# Tuning a nanobody against an FMN-binding protein

Our target is a pyridoxamine 5'-phosphate oxidase-related FMN-binding protein from the Terrabacteria group.

Here is its sequence: MQEDRMALRRWLERHADRLYAYLTTVGRRTGRPHRIEIWFAVADGRVYLLSGGRDRSDWVRNIRANPQVTLELGGEVHTGKARVLQPDTAEDQLARRLLVEKYRRGGELDEWGRTSLPIVIEFEGVS

And here is our starting nanobody, numbered sequentially along the chain: QVQLQESGGGLVQAGGSLRLSCAASGSISSFAVVGWYRQAPGKEREFVAGIFSESFRFYADSVKGRFTISRDNAKNTVYLQMNSLKPEDTAVYYCAVRDFRSSAGGFTDDKEYEYWGQGTQVTVSS

Predicted structure:
Amino acid sequence: MQEDRMALRRWLERHADRLYAYLTTVGRRTGRPHRIEIWFAVADGRVYLLSGGRDRSDWVRNIRANPQVTLELGGEVHTGKARVLQPDTAEDQLARRLLVEKYRRGGELDEWGRTSLPIVIEFEGVS
Amino acid sequence: QVQLQESGGGLVQAGGSLRLSCAASGSISSFAVVGWYRQAPGKEREFVAGIFSESFRFYADSVKGRFTISRDNAKNTVYLQMNSLKPEDTAVYYCAVRDFRSSAGGFTDDKEYEYWGQGTQVTVSS
């Protein structure tokens, strides 16, 4: 429904400047929830993440096995679908740029931004 | 290689304070994120606090408002100031370091930490 899409978009925009979110993935071996604190960026009704551990990180391995995730942000929890971004696409480049720009604190994040694996979370009815 | 040494543990009465230190040695010019973990007997190791750079600090809910993490770059040392201590804070406290360039963001997953200290005992009597 169009109103549901607008509410989800407003939720993301309202909390875009928060320092972290909580991502829950489904454990690929156990089926149990695996909740982590994570850096994130918001653009166009989507959430972008970077994995410095790339495919070695448990949360990335969980997403590859089951793309359904939940995101807790600003005290609200919503279900979305996560996917690994295709290399050398505009969205891949956007994710890296957004995360580096949001979290730069006088330190060097450019190598992290360049070498990490980017992930997007899409929420139902938001595109 | 990075070597970490904790100090400052001991016995303290409930309501008291302690300050833990984590001194790093070796090649740490890329010192990115320092985390404090604790492990009580028979329990899993749990995240306590972390610091990235001089200004980005984060805490487990159980210690928020009571513990403060800070950093002295000149001494290559991270501190954990523990106030209003409770018997449930009794544990061995470990510091750990990870290279931020190898991380996903998010600082509580202990599998992301590459180097660990040997631990310092904190005992809070009731």
């Amino acid at each position: 429904m169009q109103e549901d899409r607008m509410a989800l978009r407003r939720w993301l925009e309202r909390h875009a400047d928060r320092l972290y979110a909580y991502l829950t993935t489904v454990g690929r071996r156990t089926g149990r929830p695996h909740r982590i604190e994570i850096w994130f960026a918001v653009a166009d009704g989507r959430v972008y993440l970077l994995s410095g551990g790339r495919d070695r990180s448990d949360w990335v391995r969980n997403i590859r096995a089951n793309p359904q995730v939940t995101l807790e942000l600003g005290g609200e929890v919503h279900t979305g679908k996560a996917r690994v971004l295709q290399p050398d696409t505009a969205e891949d480049q956007l994710a890296r740029r957004l995360l580096v720009e949001k979290y730069r604190r006088g330190g060097e994040l450019d190598e992290w931004g360049r070498t990490s694996l980017p992930i997007v979370i899409e929420f139902e009815g938001v595109s | 290689q990075v070597q970490l040494q904790e100090s400052g543990g001991g016995l303290v009465q409930a309501g008291g304070s302690l300050r833990l230190s984590c001194a790093a040695s070796g090649s740490i010019s890329s010192f990115a994120v320092v985390g404090w973990y604790r492990q009580a007997p028979g329990k899993e190791r749990e995240f306590v606090a972390g610091i990235f750079s001089e200004s980005f600090r984060f805490y487990a809910d159980s210690v928020k408002g009571r513990f403060t993490i800070s950093r002295d770059n000149a001494k290559n040392t991270v501190y954990l100031q523990m106030n209003s201590l409770k018997p449930e804070d009794t544990a061995v406290y470990y510091c750990a370091v990870r290279d931020f360039r190898s991380s996903a963001g998010g600082f509580t997953d202990d599998k992301e930490y590459e180097y660990w200290g040997q631990g310092t005992q904190v005992t809070v009597s009731s």

Every structure and outcome you will meet comes from comparing computed predictions, and none has been measured.

## 1. Arg101→Ser and Phe107→Val

We begin in the binder's CDR3 loop, shrinking side chains with Arg101→Ser and Phe107→Val. The starting design has no reliable placement on the target, so we cannot say what either residue touches.

The pair comes out behind in the prediction, and the start remains our incumbent, the best design so far. The pose is still uncertain, leaving no contacts to explain why.

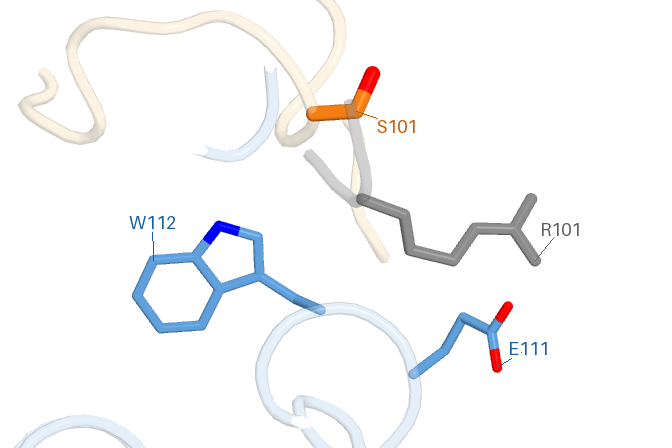
Arg101→Ser, with the old side chain gray, the new one orange, and target Glu111 and Trp112 blue. Each close-up shows one of several predicted models, with close polar atoms joined by dashes; the text follows the consensus of the predictions, so the two can differ.

## 2. Phe100→Trp and Ala104→Trp

Next, Phe100→Trp and Ala104→Trp put large rings into CDR3, again at positions with unknown partners.

This variant also lands behind and is dropped. Without a trustworthy pose, we cannot tell why.

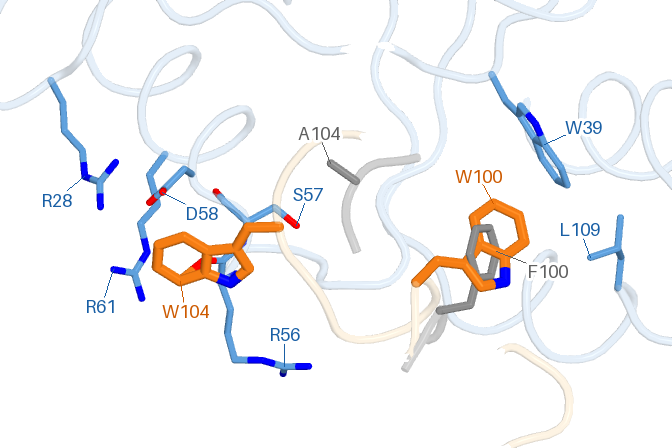
Ala104→Trp and Phe100→Trp, with the old binder laid onto the new pose, near target residues including Trp39, Arg56 and Leu109.

## 3. Ala104→Gln

Now take Ala104→Gln alone, which gives CDR3 a longer, polar side chain. The alanine's contacts are unknown.

The prediction puts this far ahead, and we have a new incumbent with a credible pose. Gln104 nestles against target Ile36, Ile38 and Trp59 and hydrogen-bonds to the backbone of target Glu37, while its main chain pairs with that of target Trp39. It probably anchors the loop, its stem suiting the hydrophobic walls and its amide finding a polar partner.

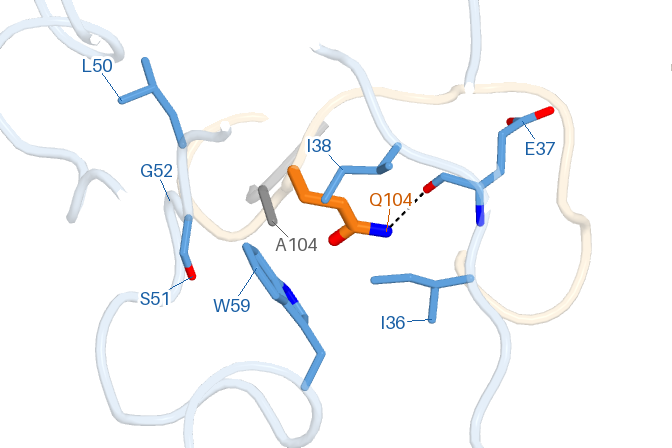
Ala104→Gln among target residues including Ile36, Glu37, Ile38 and Trp59.

## 4. Arg101→Leu and Asp109→Asn

Arg101→Leu and Asp109→Asn each remove a charge from CDR3. The arginine only brushes target Gly52, Gly53 and Trp112, and the aspartate grazes target Glu37.

Together they come out ahead, so we carry both forward. Leu101 rests against target Glu111 and Trp112, Asn109 has no lasting contact, and binder Ser53 gains a hydrogen bond to target Glu108. Better packing may help, as may less repulsion near target Glu37, but we cannot separate the two.

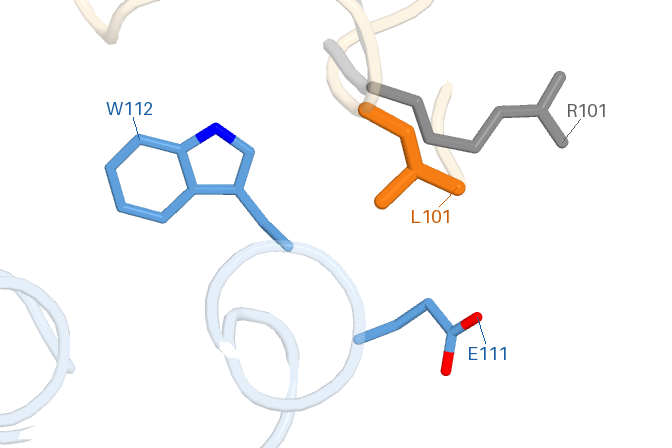
Arg101→Leu beside target Glu111 and Trp112.

## 5. Gly106→Ser

The binder's Gly106, in CDR3, lightly touches target Glu37, Ile38 and Trp39. What happens with Gly106→Ser?

It falls far behind in the prediction, and we keep glycine. The pose is no longer dependable. Perhaps there is no room for a side chain, or the loop needs a bend that glycine makes easily.

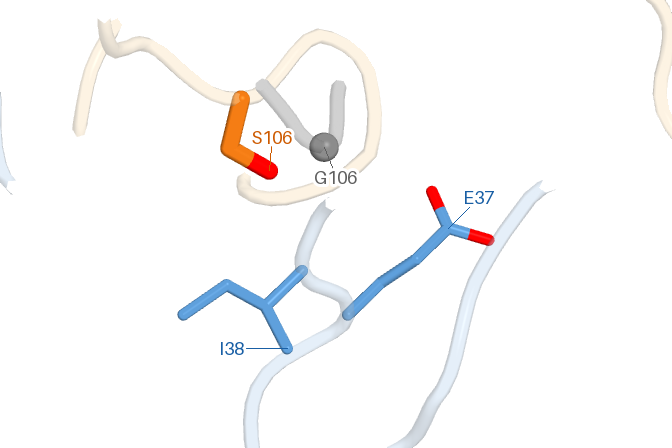
Gly106→Ser, with the variant laid onto the earlier design's pose, near target Glu37 and Ile38.

## 6. Ser103→Trp and Phe107→Glu

This step combines Ser103→Trp and Phe107→Glu in CDR3. The serine's backbone hydrogen-bonds to target Gly52 and Trp112. The phenylalanine leans on target Trp39, with its backbone bonded to target Glu37.

The result is far behind, so the incumbent stays. The binder cannot be placed reliably. Crowding from tryptophan is a plausible cause, and so is a new negative charge near target Glu37.

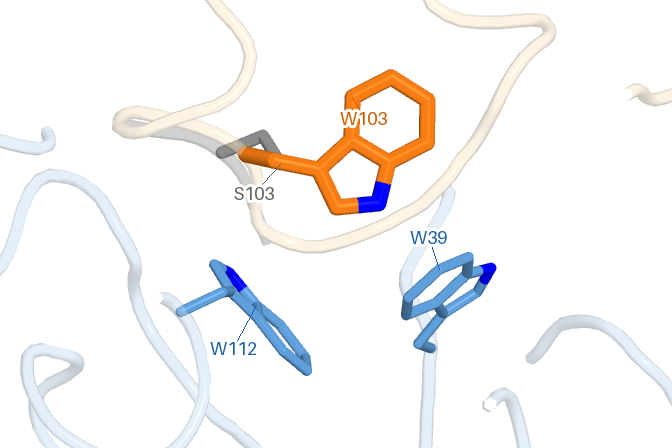
Ser103→Trp with target Trp39 and Trp112.

## 7. Phe58→Lys and Phe100→Leu

Here we have Phe58→Lys in CDR2 and Phe100→Leu in CDR3. Binder Phe58 scarcely reaches target Trp39, whereas Phe100 sits against target Trp39, Leu109 and Trp112.

This pair comes out ahead and becomes the incumbent. Lys58 lies against target Tyr20, hydrogen-bonds to Tyr22 and forms a salt bridge with Glu37. Leu100 keeps the hydrophobic contacts and adds a backbone hydrogen bond to target Trp112.

The surroundings shift too. Target Glu108 trades binder Phe52, Ser53 and Phe56 for Phe31. Binder Ser55 hydrogen-bonds to the backbone of target Arg105, and Gln104 to target Trp59. The matched charges are an appealing explanation, but either mutation could be responsible.

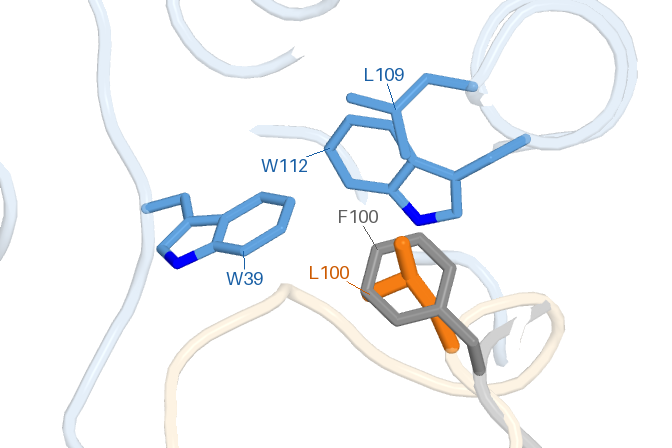
Phe100→Leu with target Trp39, Leu109 and Trp112.

## 8. Lys111→Asp

Lys111→Asp reverses a charge in CDR3, at a residue with no steady partner on the target.

The prediction comes out about level, and we keep lysine. Aspartate finds no partner either, which likely explains the tie, although binder Ser55 loses its bond to target Arg105.

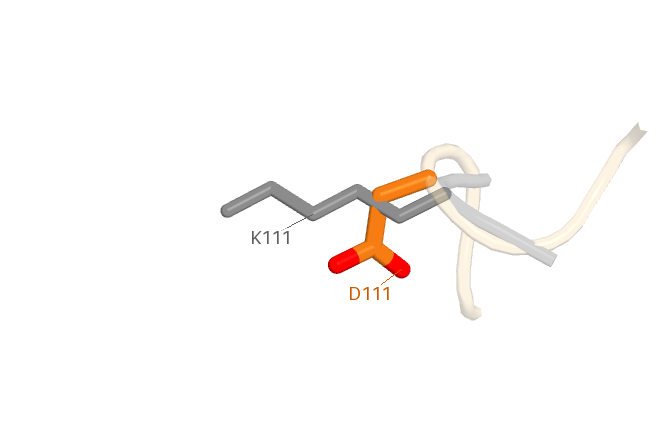
Lys111→Asp, with no target residue close enough to be drawn.

## 9. Phe107→Val

Now consider Phe107→Val on its own. In the incumbent, this CDR3 ring rests on target Tyr20, and its backbone bonds to target Glu37.

Valine comes out far behind and is set aside. The backbone bond survives, and binder Phe52 picks up target Trp39, but position 107 no longer reaches target Tyr20. That suggests the ring itself matters, consistent with steps 1 and 6.

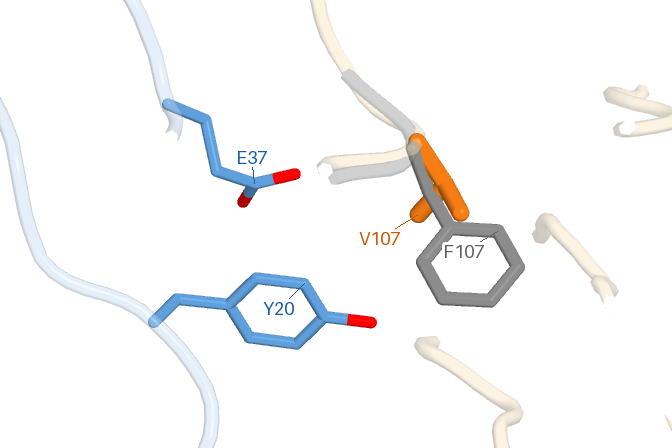
Phe107→Val with target Tyr20 and Glu37.

## 10. Leu100→Val and Phe107→Ala

Leu100→Val and Phe107→Ala both trim CDR3. The leucine contacts target Trp39, Leu109 and Trp112, and the phenylalanine meets target Tyr20 and Glu37.

The prediction leaves this pair far behind, and we keep neither. Their backbone bonds persist, but Val100 loses target Leu109 and Ala107 loses target Tyr20, while CDR2 contacts rearrange. Losing the ring might suffice, so the cost of valine is unclear.

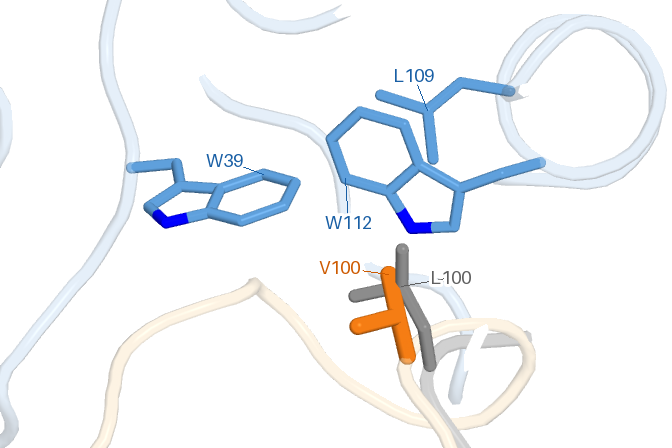
Leu100→Val with target Trp39, Leu109 and Trp112.

## 11. Phe31→Leu and Leu100→Gly

Next come Phe31→Leu in CDR1 and Leu100→Gly in CDR3. Phe31 lies along target Glu108 and Glu111, and Leu100 occupies the hydrophobic patch we just met.

The variant finishes far behind, and the incumbent holds. Leu31 retains only target Glu108, and Gly100 just skims target Trp112. Hydrogen bonds from binder Ser55 to target Arg105 and from Gln104 to target Trp59 disappear. Uncovering the patch is a likely cost, though both mutations may contribute.

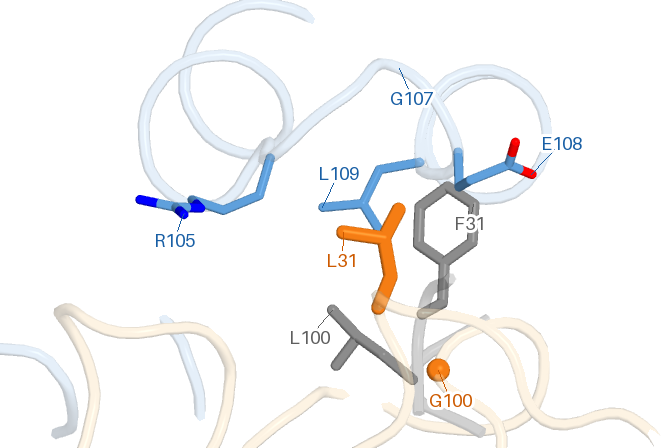
Phe31→Leu and Leu100→Gly, with the old binder laid onto the new pose, near target Arg105, Gly107, Glu108 and Leu109.

## 12. Val33→Ile and Ser102→Arg

This step pairs Val33→Ile in CDR1 with Ser102→Arg in CDR3. The valine has no stable target contact, while the serine bonds backbone to backbone with target Gly53.

These come out ahead in the prediction, and both join the incumbent. Yet Ile33 has no regular partner, and Arg102 gives up that bond, merely brushing target Gly52, Gly53 and Ser57. Binder Phe52 gains target Trp39, but it does so in losing variants too. The contacts do not explain this gain.

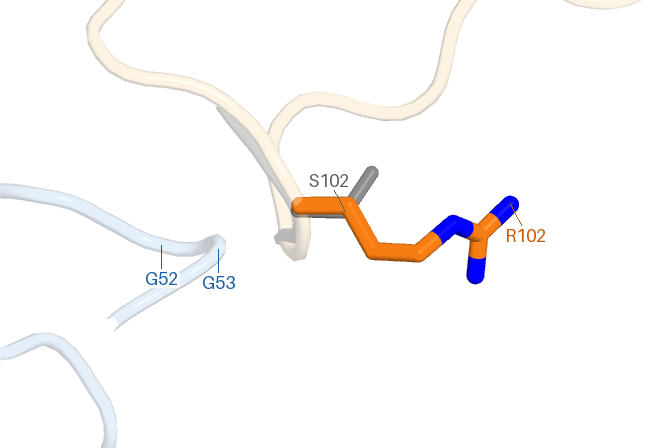
Ser102→Arg near target Gly52 and Gly53.

## 13. Gln104→Ser

We return to binder position 104 with Gln104→Ser. The glutamine fits among target Ile36, Ile38 and Trp59, hydrogen-bonding to Trp59 and the backbone of Trp39.

Serine comes out behind, so glutamine stays. Ser104 preserves those bonds and adds another to the backbone of target Leu50, but loses target Ile36. Binder Phe31 and Asn109 also lose packing against target Glu111 and Glu37, respectively. Glutamine seems to offer a reach that serine and alanine lack, without tryptophan's bulk.

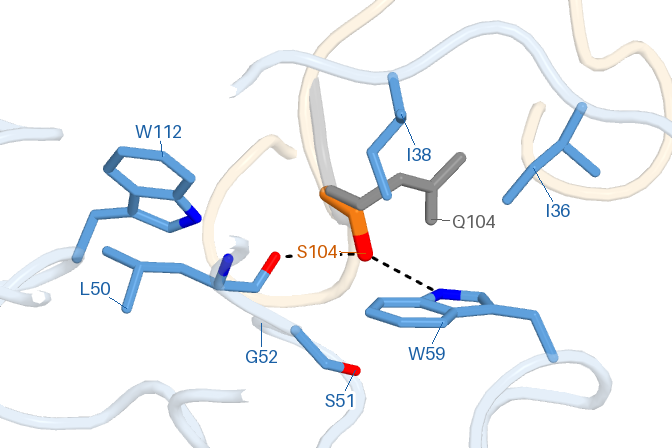
Gln104→Ser among target residues including Ile36, Ile38, Leu50 and Trp59.

## 14. Ser103→Glu

Ser103→Glu adds length and charge where the CDR3 backbone bonds to target Gly52 and Trp112.

In the prediction it slips behind, and we retain serine. Both bonds remain, so the contacts offer no explanation. Together with step 6, this hints that a small residue suits the position.

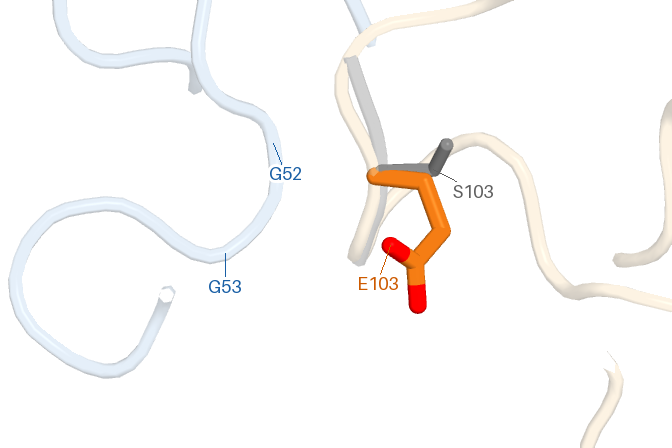
Ser103→Glu beside target Gly52 and Gly53.

## 15. Arg102→Tyr and Thr108→His

Arg102→Tyr and Thr108→His bring rings into CDR3. The arginine grazes target Gly52, Gly53 and Ser57. The threonine presses against target Glu37, hydrogen-bonding through both backbone and side chain.

The pair ends up far behind and is discarded. Tyr102 restores the backbone bond with target Gly53, while His108 still touches target Glu37 but loses the hydrogen bonds. That loss is the likelier cause, although neither mutation is tested alone.

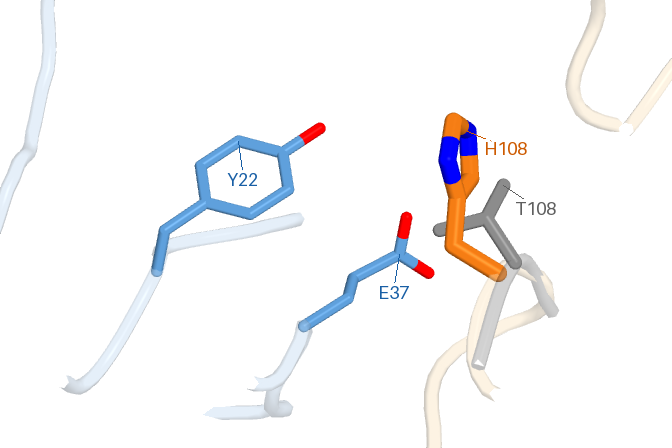
Thr108→His with target Tyr22 and Glu37.

## 16. Gly106→Val

Gly106→Val puts a branched side chain where the binder's glycine passes lightly over target Tyr20, Glu37 and Trp39.

It comes out far behind, leaving the incumbent in place. Val106 does contact target Ile38, but binder Phe56 leaves target Trp39, and Ser55 and Leu100 lose their hydrogen bonds to target Arg105 and Trp112. As with serine, a side chain here probably disturbs how the loop sits.

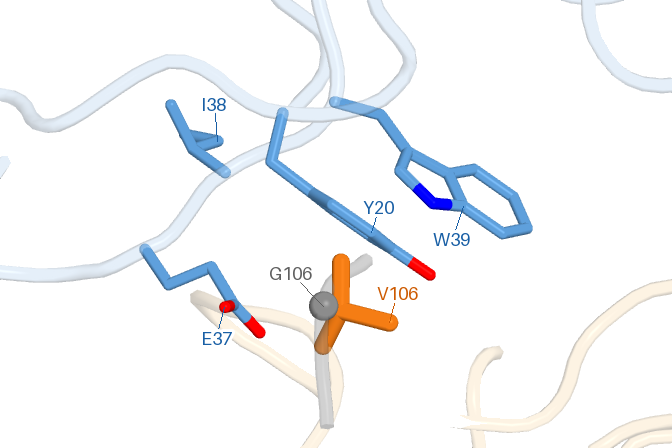
Gly106→Val with target Tyr20, Glu37, Ile38 and Trp39.

## What this target wants

Our best design is the incumbent from step 12, far ahead of the start and with a confidently predicted interface. It carries Val33→Ile, Phe58→Lys, Phe100→Leu, Arg101→Leu, Ser102→Arg, Ala104→Gln and Asp109→Asn.

Here is its sequence: QVQLQESGGGLVQAGGSLRLSCAASGSISSFAIVGWYRQAPGKEREFVAGIFSESFRKYADSVKGRFTISRDNAKNTVYLQMNSLKPEDTAVYYCAVRDLLRSQGGFTNDKEYEYWGQGTQVTVSS

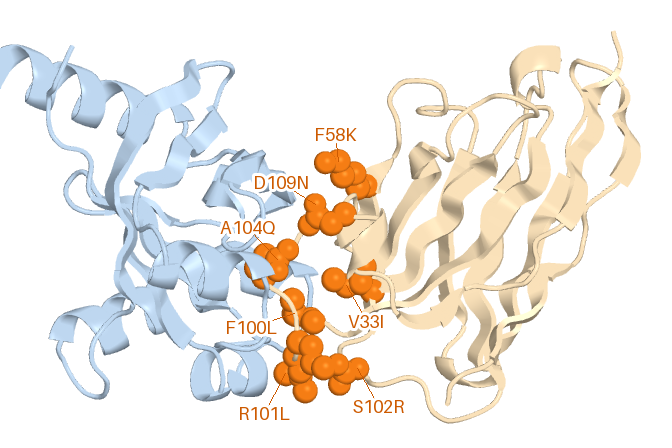
The final complex, with the target pale blue, the binder pale orange and the side chains that differ from the start as orange spheres.

So what do the predictions favor? Most clearly, they favor glutamine at binder position 104, reaching among target Ile36, Ile38 and Trp59. Around it, they favor leucines at 100 and 101 against target Trp112, and phenylalanine at 107 against target Tyr20. Target Glu37 takes positive or neutral polar partners, here binder Lys58, Thr108 and Asn109. Binder Phe31, Phe52 and Phe56 add aromatic packing along the target's stretch from Tyr103 to Glu111, where binder Ser53 and Ser55 bond to the backbone.

Remember that the evidence for binder positions 58, 100, 101, 108 and 109 comes from paired mutations. The single mutations give the firmest warnings: for better predicted binding, avoid a side chain at 106, keep the ring at 107, and steer clear of a shorter residue at 104 or glutamate at 103.